The binder covers a stretch of strands and loops on a copper homeostasis protein from Gallibacterium, a surface where aromatic rings lie among acidic side chains and exposed backbone.

Target sequence: MKKLNYLFALLAAGTLIGCQQTTTATDNHAAVVGQYQGTLPCADCEGIKTSLSLNEDKSFNLTSEYLGKKDATFTENGIYTIANQVITLNTPASGEKSYYKITPKGLAVSDEQGTINSGENAADYILQKQ

Starting binder, a 69-residue miniprotein: DDEKFFRKIKFEAFILRKRIRHYIRRLRRLGGSDEIEEFFQQFLEDSGGGDFYINLQIIKKLEKYLKKR

Structure prediction before any mutation:
């Protein structure tokens, strides 16, 4: 099942070249394609300026800049998937997974089950679509 | 409110774990050391992963090693 999904995804990426984009395609991930930014809380720095690009080919680029720290900008790349309104970022180089819940206000940092910080500081954990 | 405080610590601990992983990867690319490999091993063995104060102490130590590079 997963290996078949990889093959299907590769074929879909191939069609990107042979066709203009049809934003009306049946692929539900089109709604999340775009760029997102936010400054996440940092316990010992001024914040984490976070930029996340979700691309049409299901790749992502994530940049984390730890404000107030020297030479502390980090980039991750990989493939994202979507299930149950949760985006999973897979970083093959580390095997690390990160989770973001899709909400009306943007992408909220979450656990694997989509649990978010819903208290008074909830907005601090959201990457807004640009 | 104790629940609000613990919820904040939970999500900041998730963020701190990603930061630790970033620092360990950079230090390993810069040549590594027995101390860096020990921190990496300890980090992998922390099945709880969410202890905010331990993760913060780990970050401060990793930053010292990064400054020496």
């Amino acid at each position: 099942m997963k290996k078949l999904n990889y093959l299907f995804a590769l074929l879909a990426a191939g069609t990107l070249i042979g066709c203009q984009q049809t934003t009306t395609a049946t692929d539900n991930h089109a709604a999340v394609v775009g760029q997102y930014q936010g400054t996440l809380p940092c316990a010992d720095c001024e914040g984490i300026k976070t930029s996340l690009s979700l691309n049409e080919d299901k790749s992502f680029n994530l940049t984390s800049e730890y404000l107030g720290k020297k030479d502390a900008t980090f980039t991750e790349n990989g493939i994202y998937t979507i299930a149950n309104q949760v985006i999973t970022l897979n970083t093959p180089a580390s095997g690390e997974k990160s989770y973001y819940k899709i909400t009306p206000k943007g992408l909220a940092v979450s656990d694997e089950q989509g649990t978010i910080n819903s208290g008074e500081n909830a907005a601090d954990y959201i990457l807004q679509k640009q | 409110d104790d629940e609000k405080f613990f919820r904040k610590i939970k999500f900041e601990a998730f963020i701190l774990r990603k930061r630790i992983r970033h620092y360990i990867r950079r230090l390993r690319r810069l040549g590594g050391s027995d101390e860096i490999e020990e921190f990496f091993q300890q980090f992998l063995e922390d099945s709880g992963g969410g202890d905010f104060y331990i993760n913060l102490q780990i970050i401060k130590k990793l930053e010292k090693y990064l400054k020496k590079r």

The binder's first helix makes most of the contacts, reaching from the target's Thr115 and Tyr125, past Glu96, to Tyr66 and Phe74. All structures and changes in binding described here come from computation, with none measured. Each candidate makes replacements in the binder and is compared with the baseline, the best design up to that point.

The first candidate is R26L. The binder's Arg26 hydrogen-bonds to the backbone of the target's Asp71 and Thr73 and rests against Phe74. The replacement is predicted to improve binding and enters the baseline. Leucine gives up those bonds but lies against Asp71 and Phe74, suggesting that a compact nonpolar group suits this spot better than a long charged one.

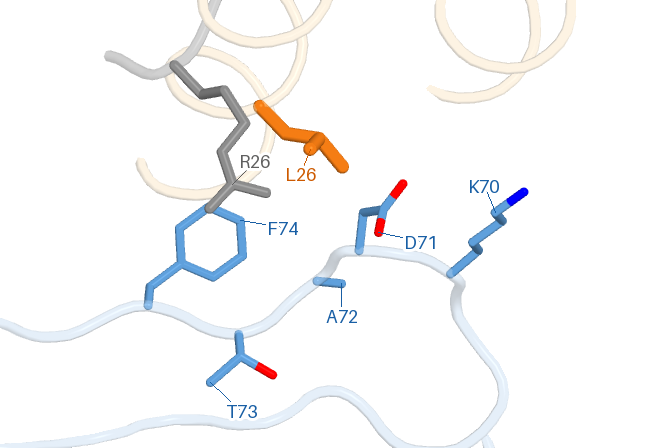
R26L near target Asp71, Thr73 and Phe74, with the old side chain gray, the new one orange and target residues blue. The close-ups each come from a single predicted structure, whose polar contacts are dashed; the text follows the consensus of the predictions, so the two can differ.

Next comes K10R+H22F. The binder's Lys10 forms a salt bridge with target Asp111, while its His22 hydrogen-bonds to target Tyr66 and Glu76 and touches Phe74. Predicted binding is far weaker, so the baseline stays. The variant cannot be placed reliably on the target. Phenylalanine lacks histidine's hydrogen-bonding nitrogens, but either replacement could be responsible.

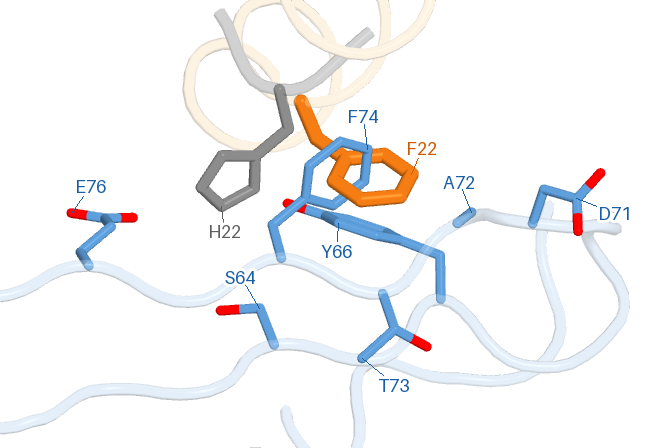
H22F, laid onto the earlier design's pose, near target Tyr66, Phe74 and Glu76.

H22Y+L56V changes the same histidine together with Leu56, which only grazes target Ala43 and Asp44 from the binder's third helix. The pair is predicted to be very damaging and is dropped. Again no dependable binding arrangement emerges. Tyrosine may be too long for the histidine's site, though its effect cannot be separated from that of the valine.

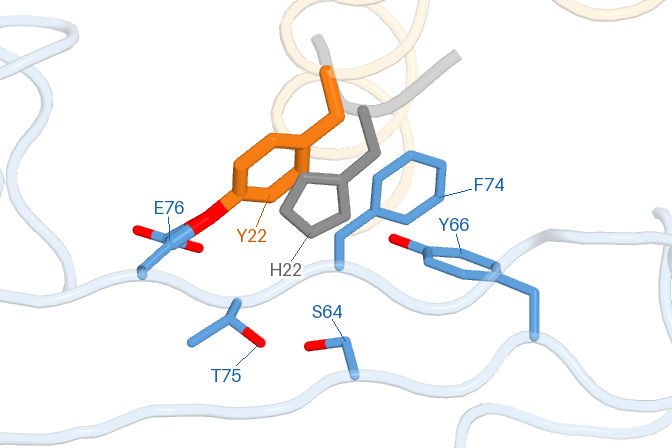
H22Y beside target Tyr66, Phe74 and Glu76.

E12F replaces a binder glutamate that hydrogen-bonds to the target's Tyr125. It is predicted to be advantageous and is kept. The new ring lies against Tyr125, and the binder's Phe14 and Ile15 gain contacts with target Tyr99 and Val109, respectively. Ring-to-ring contact probably offers more here than a hydrogen bond for which water can compete.

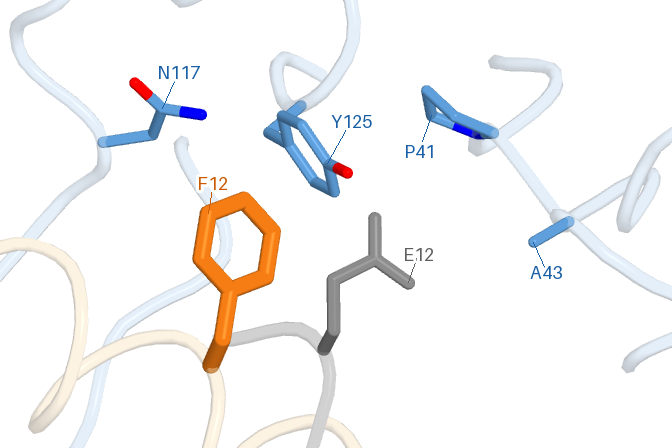
E12F near target Pro41, Asn117 and Tyr125.

R29K exchanges one positive side chain for another. In the baseline, the binder's Arg29 hydrogen-bonds to the backbone of target Asp71 and Thr73 and leans on Phe74. The exchange is predicted to impair binding severely, and arginine stays. Lysine still reaches both backbone partners but loses Phe74. The likely difference is arginine's flat guanidinium group, which can donate hydrogen bonds while lying against a ring.

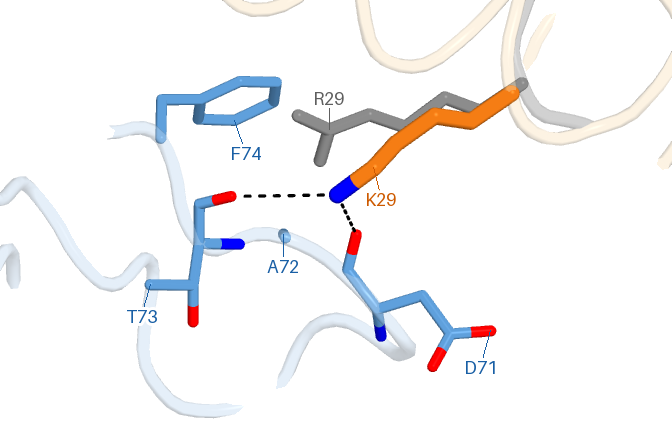
R29K beside target Asp71, Thr73 and Phe74.

In F14Y+L30R, the binder's Phe14 starts out against target Tyr99, Ser110 and Asp111, whereas Leu30 has no lasting contact with the target. Predicted binding is stronger, and both replacements are carried forward. Tyr14 keeps the ring's contacts and adds a hydrogen bond to the backbone of Tyr99, while Arg30 bonds to the backbone of target Lys70. The binder's Lys18 also gains a salt bridge with target Glu96. Either new side chain, or both, could account for the gain.

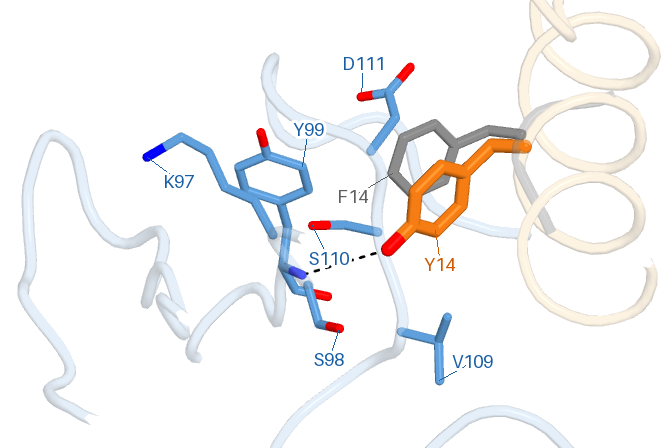
F14Y among target Tyr99, Val109, Ser110 and Asp111.

Y14W enlarges the binder ring that now touches target Tyr99, Ser110 and Asp111 and bonds to the Tyr99 backbone. It is predicted to be very harmful and is discarded. Tryptophan retains only the Asp111 contact, and the binder's Lys10 loses its links to target Asp111, Gln113 and Thr115. The double ring probably fits poorly and disturbs the neighboring turn of the helix.

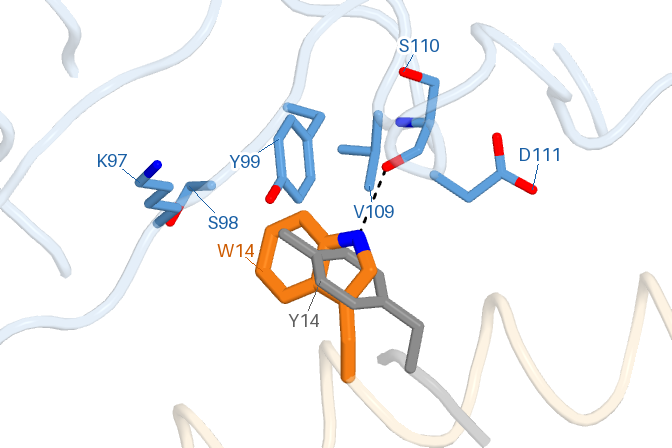
Y14W near target Tyr99, Ser110 and Asp111.

L26F alters the binder's Leu26, which in the current baseline sits against target Ala72. Predicted binding is much weaker, so leucine remains. Phenylalanine also touches Ala72, but the binder's Tyr23 loses target Asp44 and Tyr66, and its Phe12 loses Tyr125. A rigid, bulkier group may nudge the helix enough to loosen distant contacts.

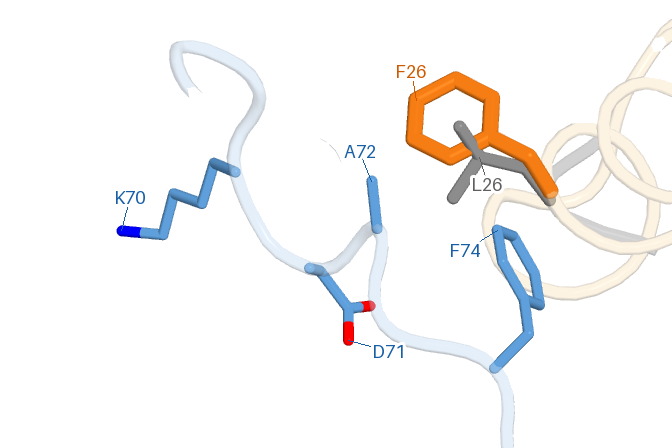
L26F beside target Asp71, Ala72 and Phe74.

L26K puts a positive charge in place of that same leucine next to target Ala72. This is predicted to be highly damaging, and the baseline is unchanged. With no trustworthy placement of the binder, contacts cannot explain the result. Still, leucine now outranks arginine, phenylalanine and lysine, consistent with a preference for a medium-sized aliphatic side chain.

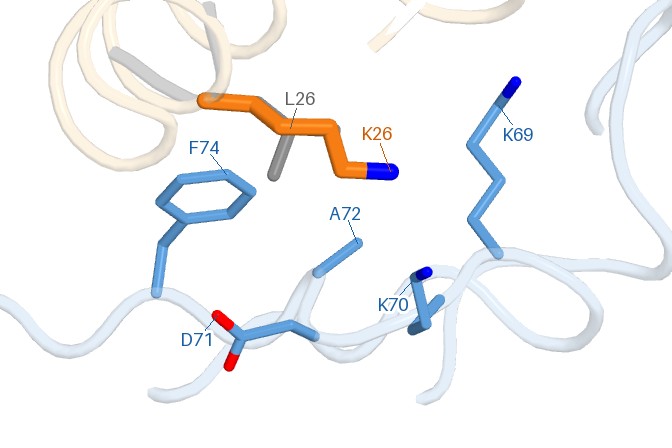
L26K, laid onto the earlier design's pose, near target Lys70, Ala72 and Phe74.

R25K replaces a binder arginine that touches target Phe74 and forms a salt bridge with Glu96. The change is predicted to be helpful and joins the baseline. Lysine keeps Phe74 but not the salt bridge. Elsewhere, the binder's Arg7 gains contact with target Thr115, and its Lys18 loses a salt bridge with Glu76. These contacts do not readily explain the gain, a reminder that more salt bridges need not mean a better design.

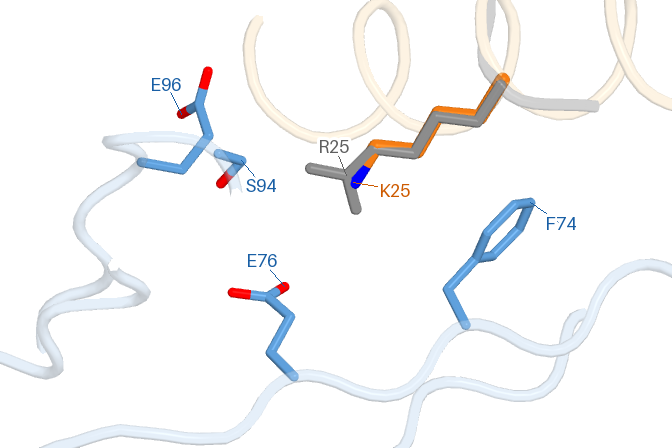
R25K near target Phe74, Glu76 and Glu96.

Y14F removes just the hydroxyl from the binder's Tyr14, which bonds to the backbone of target Tyr99 and touches Tyr99, Val109, Ser110 and Asp111. The replacement is predicted to impair binding and is not kept. Phenylalanine preserves most of the ring's contacts but loses Val109 and the hydrogen bond. This isolates one half of F14Y+L30R and suggests that the hydroxyl contributes, while leaving the worth of Arg30 open.

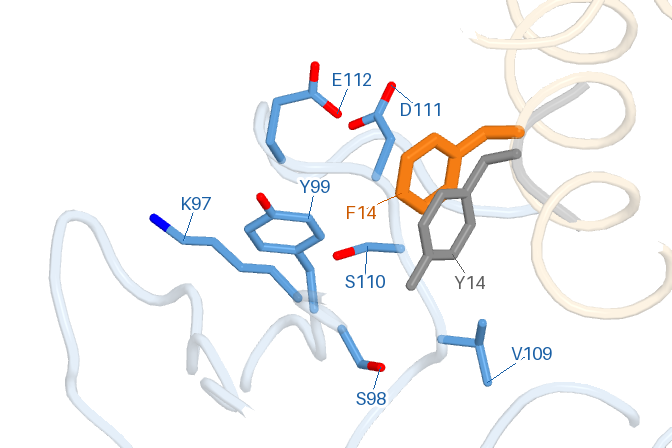
Y14F among target Tyr99, Val109, Ser110 and Asp111.

R19Q shortens and neutralizes the binder's Arg19, which lies along target Ile48 and Tyr66. Predicted binding is weaker, and the baseline holds. Glutamine keeps Tyr66 and hydrogen-bonds to target Asp44 but no longer reaches Ile48, and the binder's Lys10 loses target Asp111 and Gln113. Arginine may be valuable here for its length and contact surface as much as for its charge.

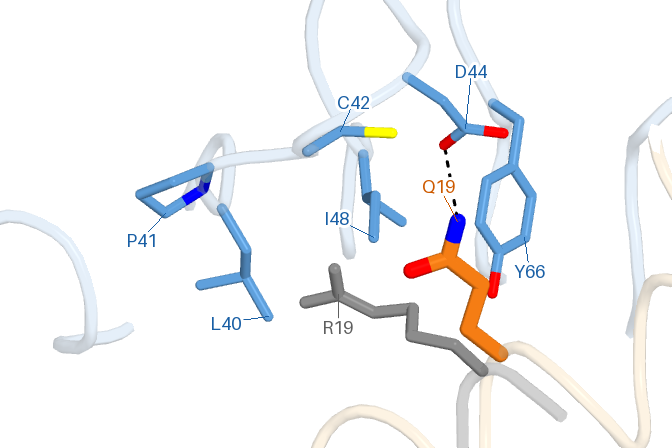
R19Q near target Asp44, Ile48 and Tyr66.

K10R is now tried alone. The binder's Lys10 makes a salt bridge with target Asp111 and hydrogen-bonds to Gln113 and Thr115. The replacement is predicted to be harmful, so lysine stays. Arginine only brushes Asp111 and Thr115. Lysine's small ammonium tip probably fits among these polar partners in a way that the broad guanidinium group cannot.

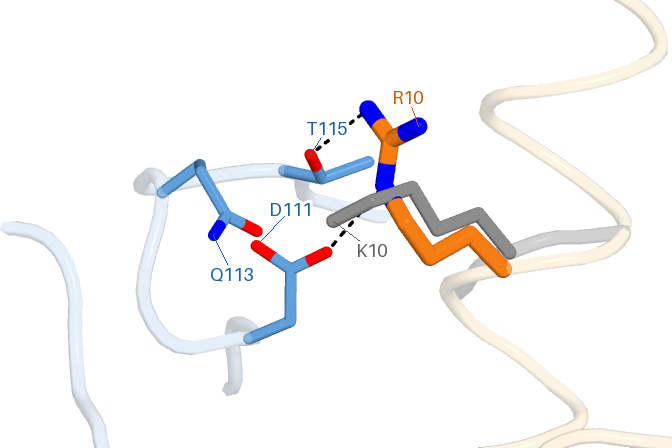
K10R beside target Asp111, Gln113 and Thr115.

R29E reverses the charge of the binder arginine that touches target Phe74 and bonds to the backbone of Asp71 and Thr73. It is predicted to be severely damaging and is set aside. Glutamate makes no persistent contact, the binder shifts on the target, and its Lys10 and Phe12 lose partners. A carboxylate cannot donate hydrogen bonds to backbone carbonyls and may be repelled by Asp71. Together with R29K, this points to a need for both arginine's donors and its shape.

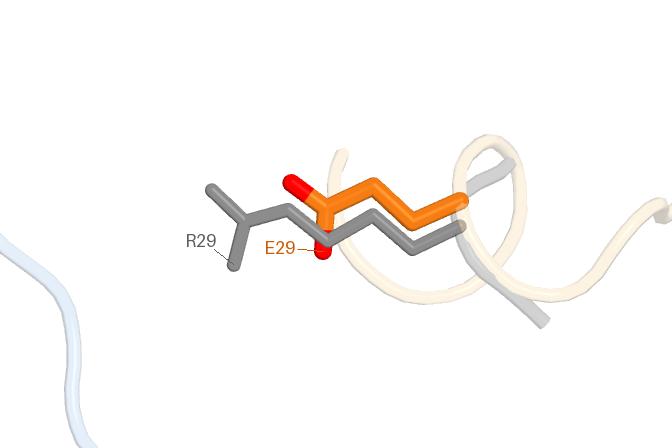
R29E, with the old binder laid onto the new pose and no target residue close enough to be drawn.

H22K replaces the binder's His22, which at this stage hydrogen-bonds to target Tyr66 and contacts both Tyr66 and Phe74. Predicted binding is far weaker, and histidine is retained. Lysine touches both rings and adds salt bridges with target Glu76 and Glu96, yet the bond to Tyr66 disappears, as do the binder's Lys10 links to target Asp111, Gln113 and Thr115. The new charge pairs apparently cannot make up for a compact ring that hydrogen-bonds.

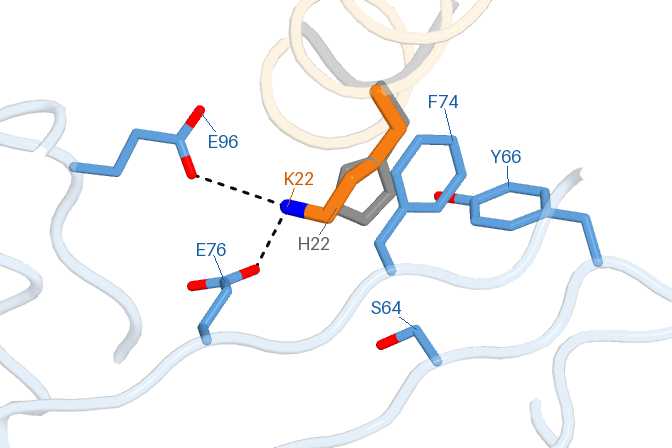
H22K among target Tyr66, Phe74, Glu76 and Glu96.

H22F, on its own this time, puts a nonpolar ring in place of the histidine that touches target Tyr66 and Phe74 and bonds to Tyr66. It is predicted to impair binding and is not adopted. Phenylalanine contacts both rings, plus target Lys69 and Ala72, but cannot form the hydrogen bond, and the binder's Tyr23 loses Tyr66. The penalty is smaller than with lysine, suggesting that a ring supplies part of what this site needs and histidine's polarity and small size supply the rest.

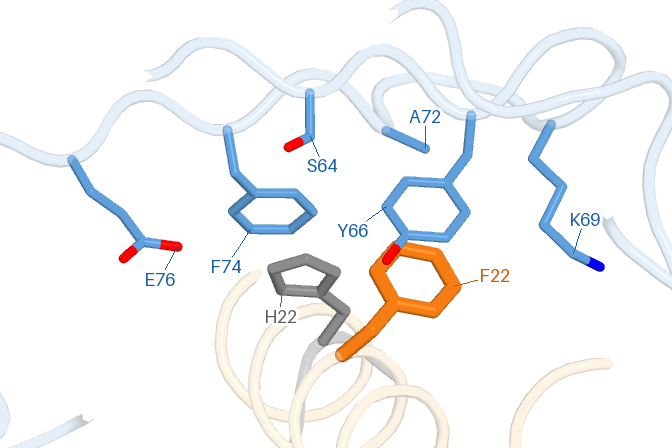
H22F near target Tyr66, Lys69, Ala72 and Phe74.

The best design overall is the baseline reached with R25K, which carries E12F+F14Y+R25K+R26L+L30R. Its predicted binding is far stronger than that of the starting binder, and its interface is modelled with confidence.

Final sequence: DDEKFFRKIKFFAYILRKRIRHYIKLLRRRGGSDEIEEFFQQFLEDSGGGDFYINLQIIKKLEKYLKKR

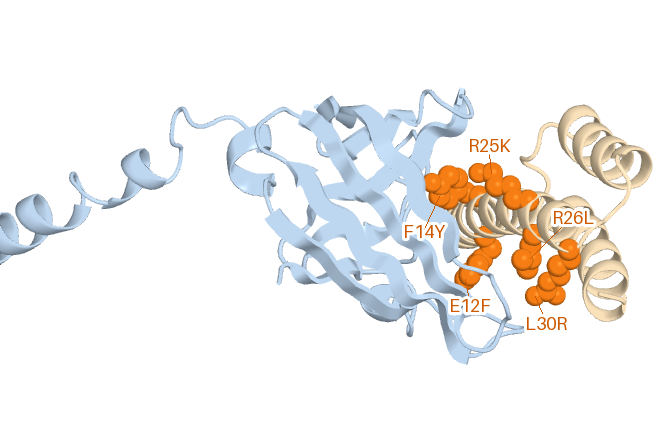
The final complex, with the target pale blue, the binder pale orange and the side chains that differ from the start as orange spheres.

For this target, the predictions favor a helix that combines aromatic contacts with well-fitted hydrogen bonds. At one end, they favor lysine at binder position 10 for the target's Asp111, Gln113 and Thr115, phenylalanine at 12 against Tyr125, and tyrosine at 14 for the Tyr99 backbone. The binder's Phe11 and Ile15 also cover Tyr125, and its Lys18 and Arg21 pair with target Glu96, although none of these was varied.

Further along, the predictions favor a long arginine at binder position 19 across the target's Ile48 and Tyr66, histidine at 22 against Tyr66 and Phe74, lysine at 25 beside Phe74, leucine at 26 by Ala72, and arginine at 29 for Phe74 and the backbone of Asp71 and Thr73. The binder's Arg30 adds a backbone bond of untested individual value. The predictions argue against larger rings at binder positions 14 and 26, lysine at 22 or 26, and a negative charge at 29. They also warn against treating lysine and arginine as interchangeable, since positions 10, 25 and 29 each prefer one over the other.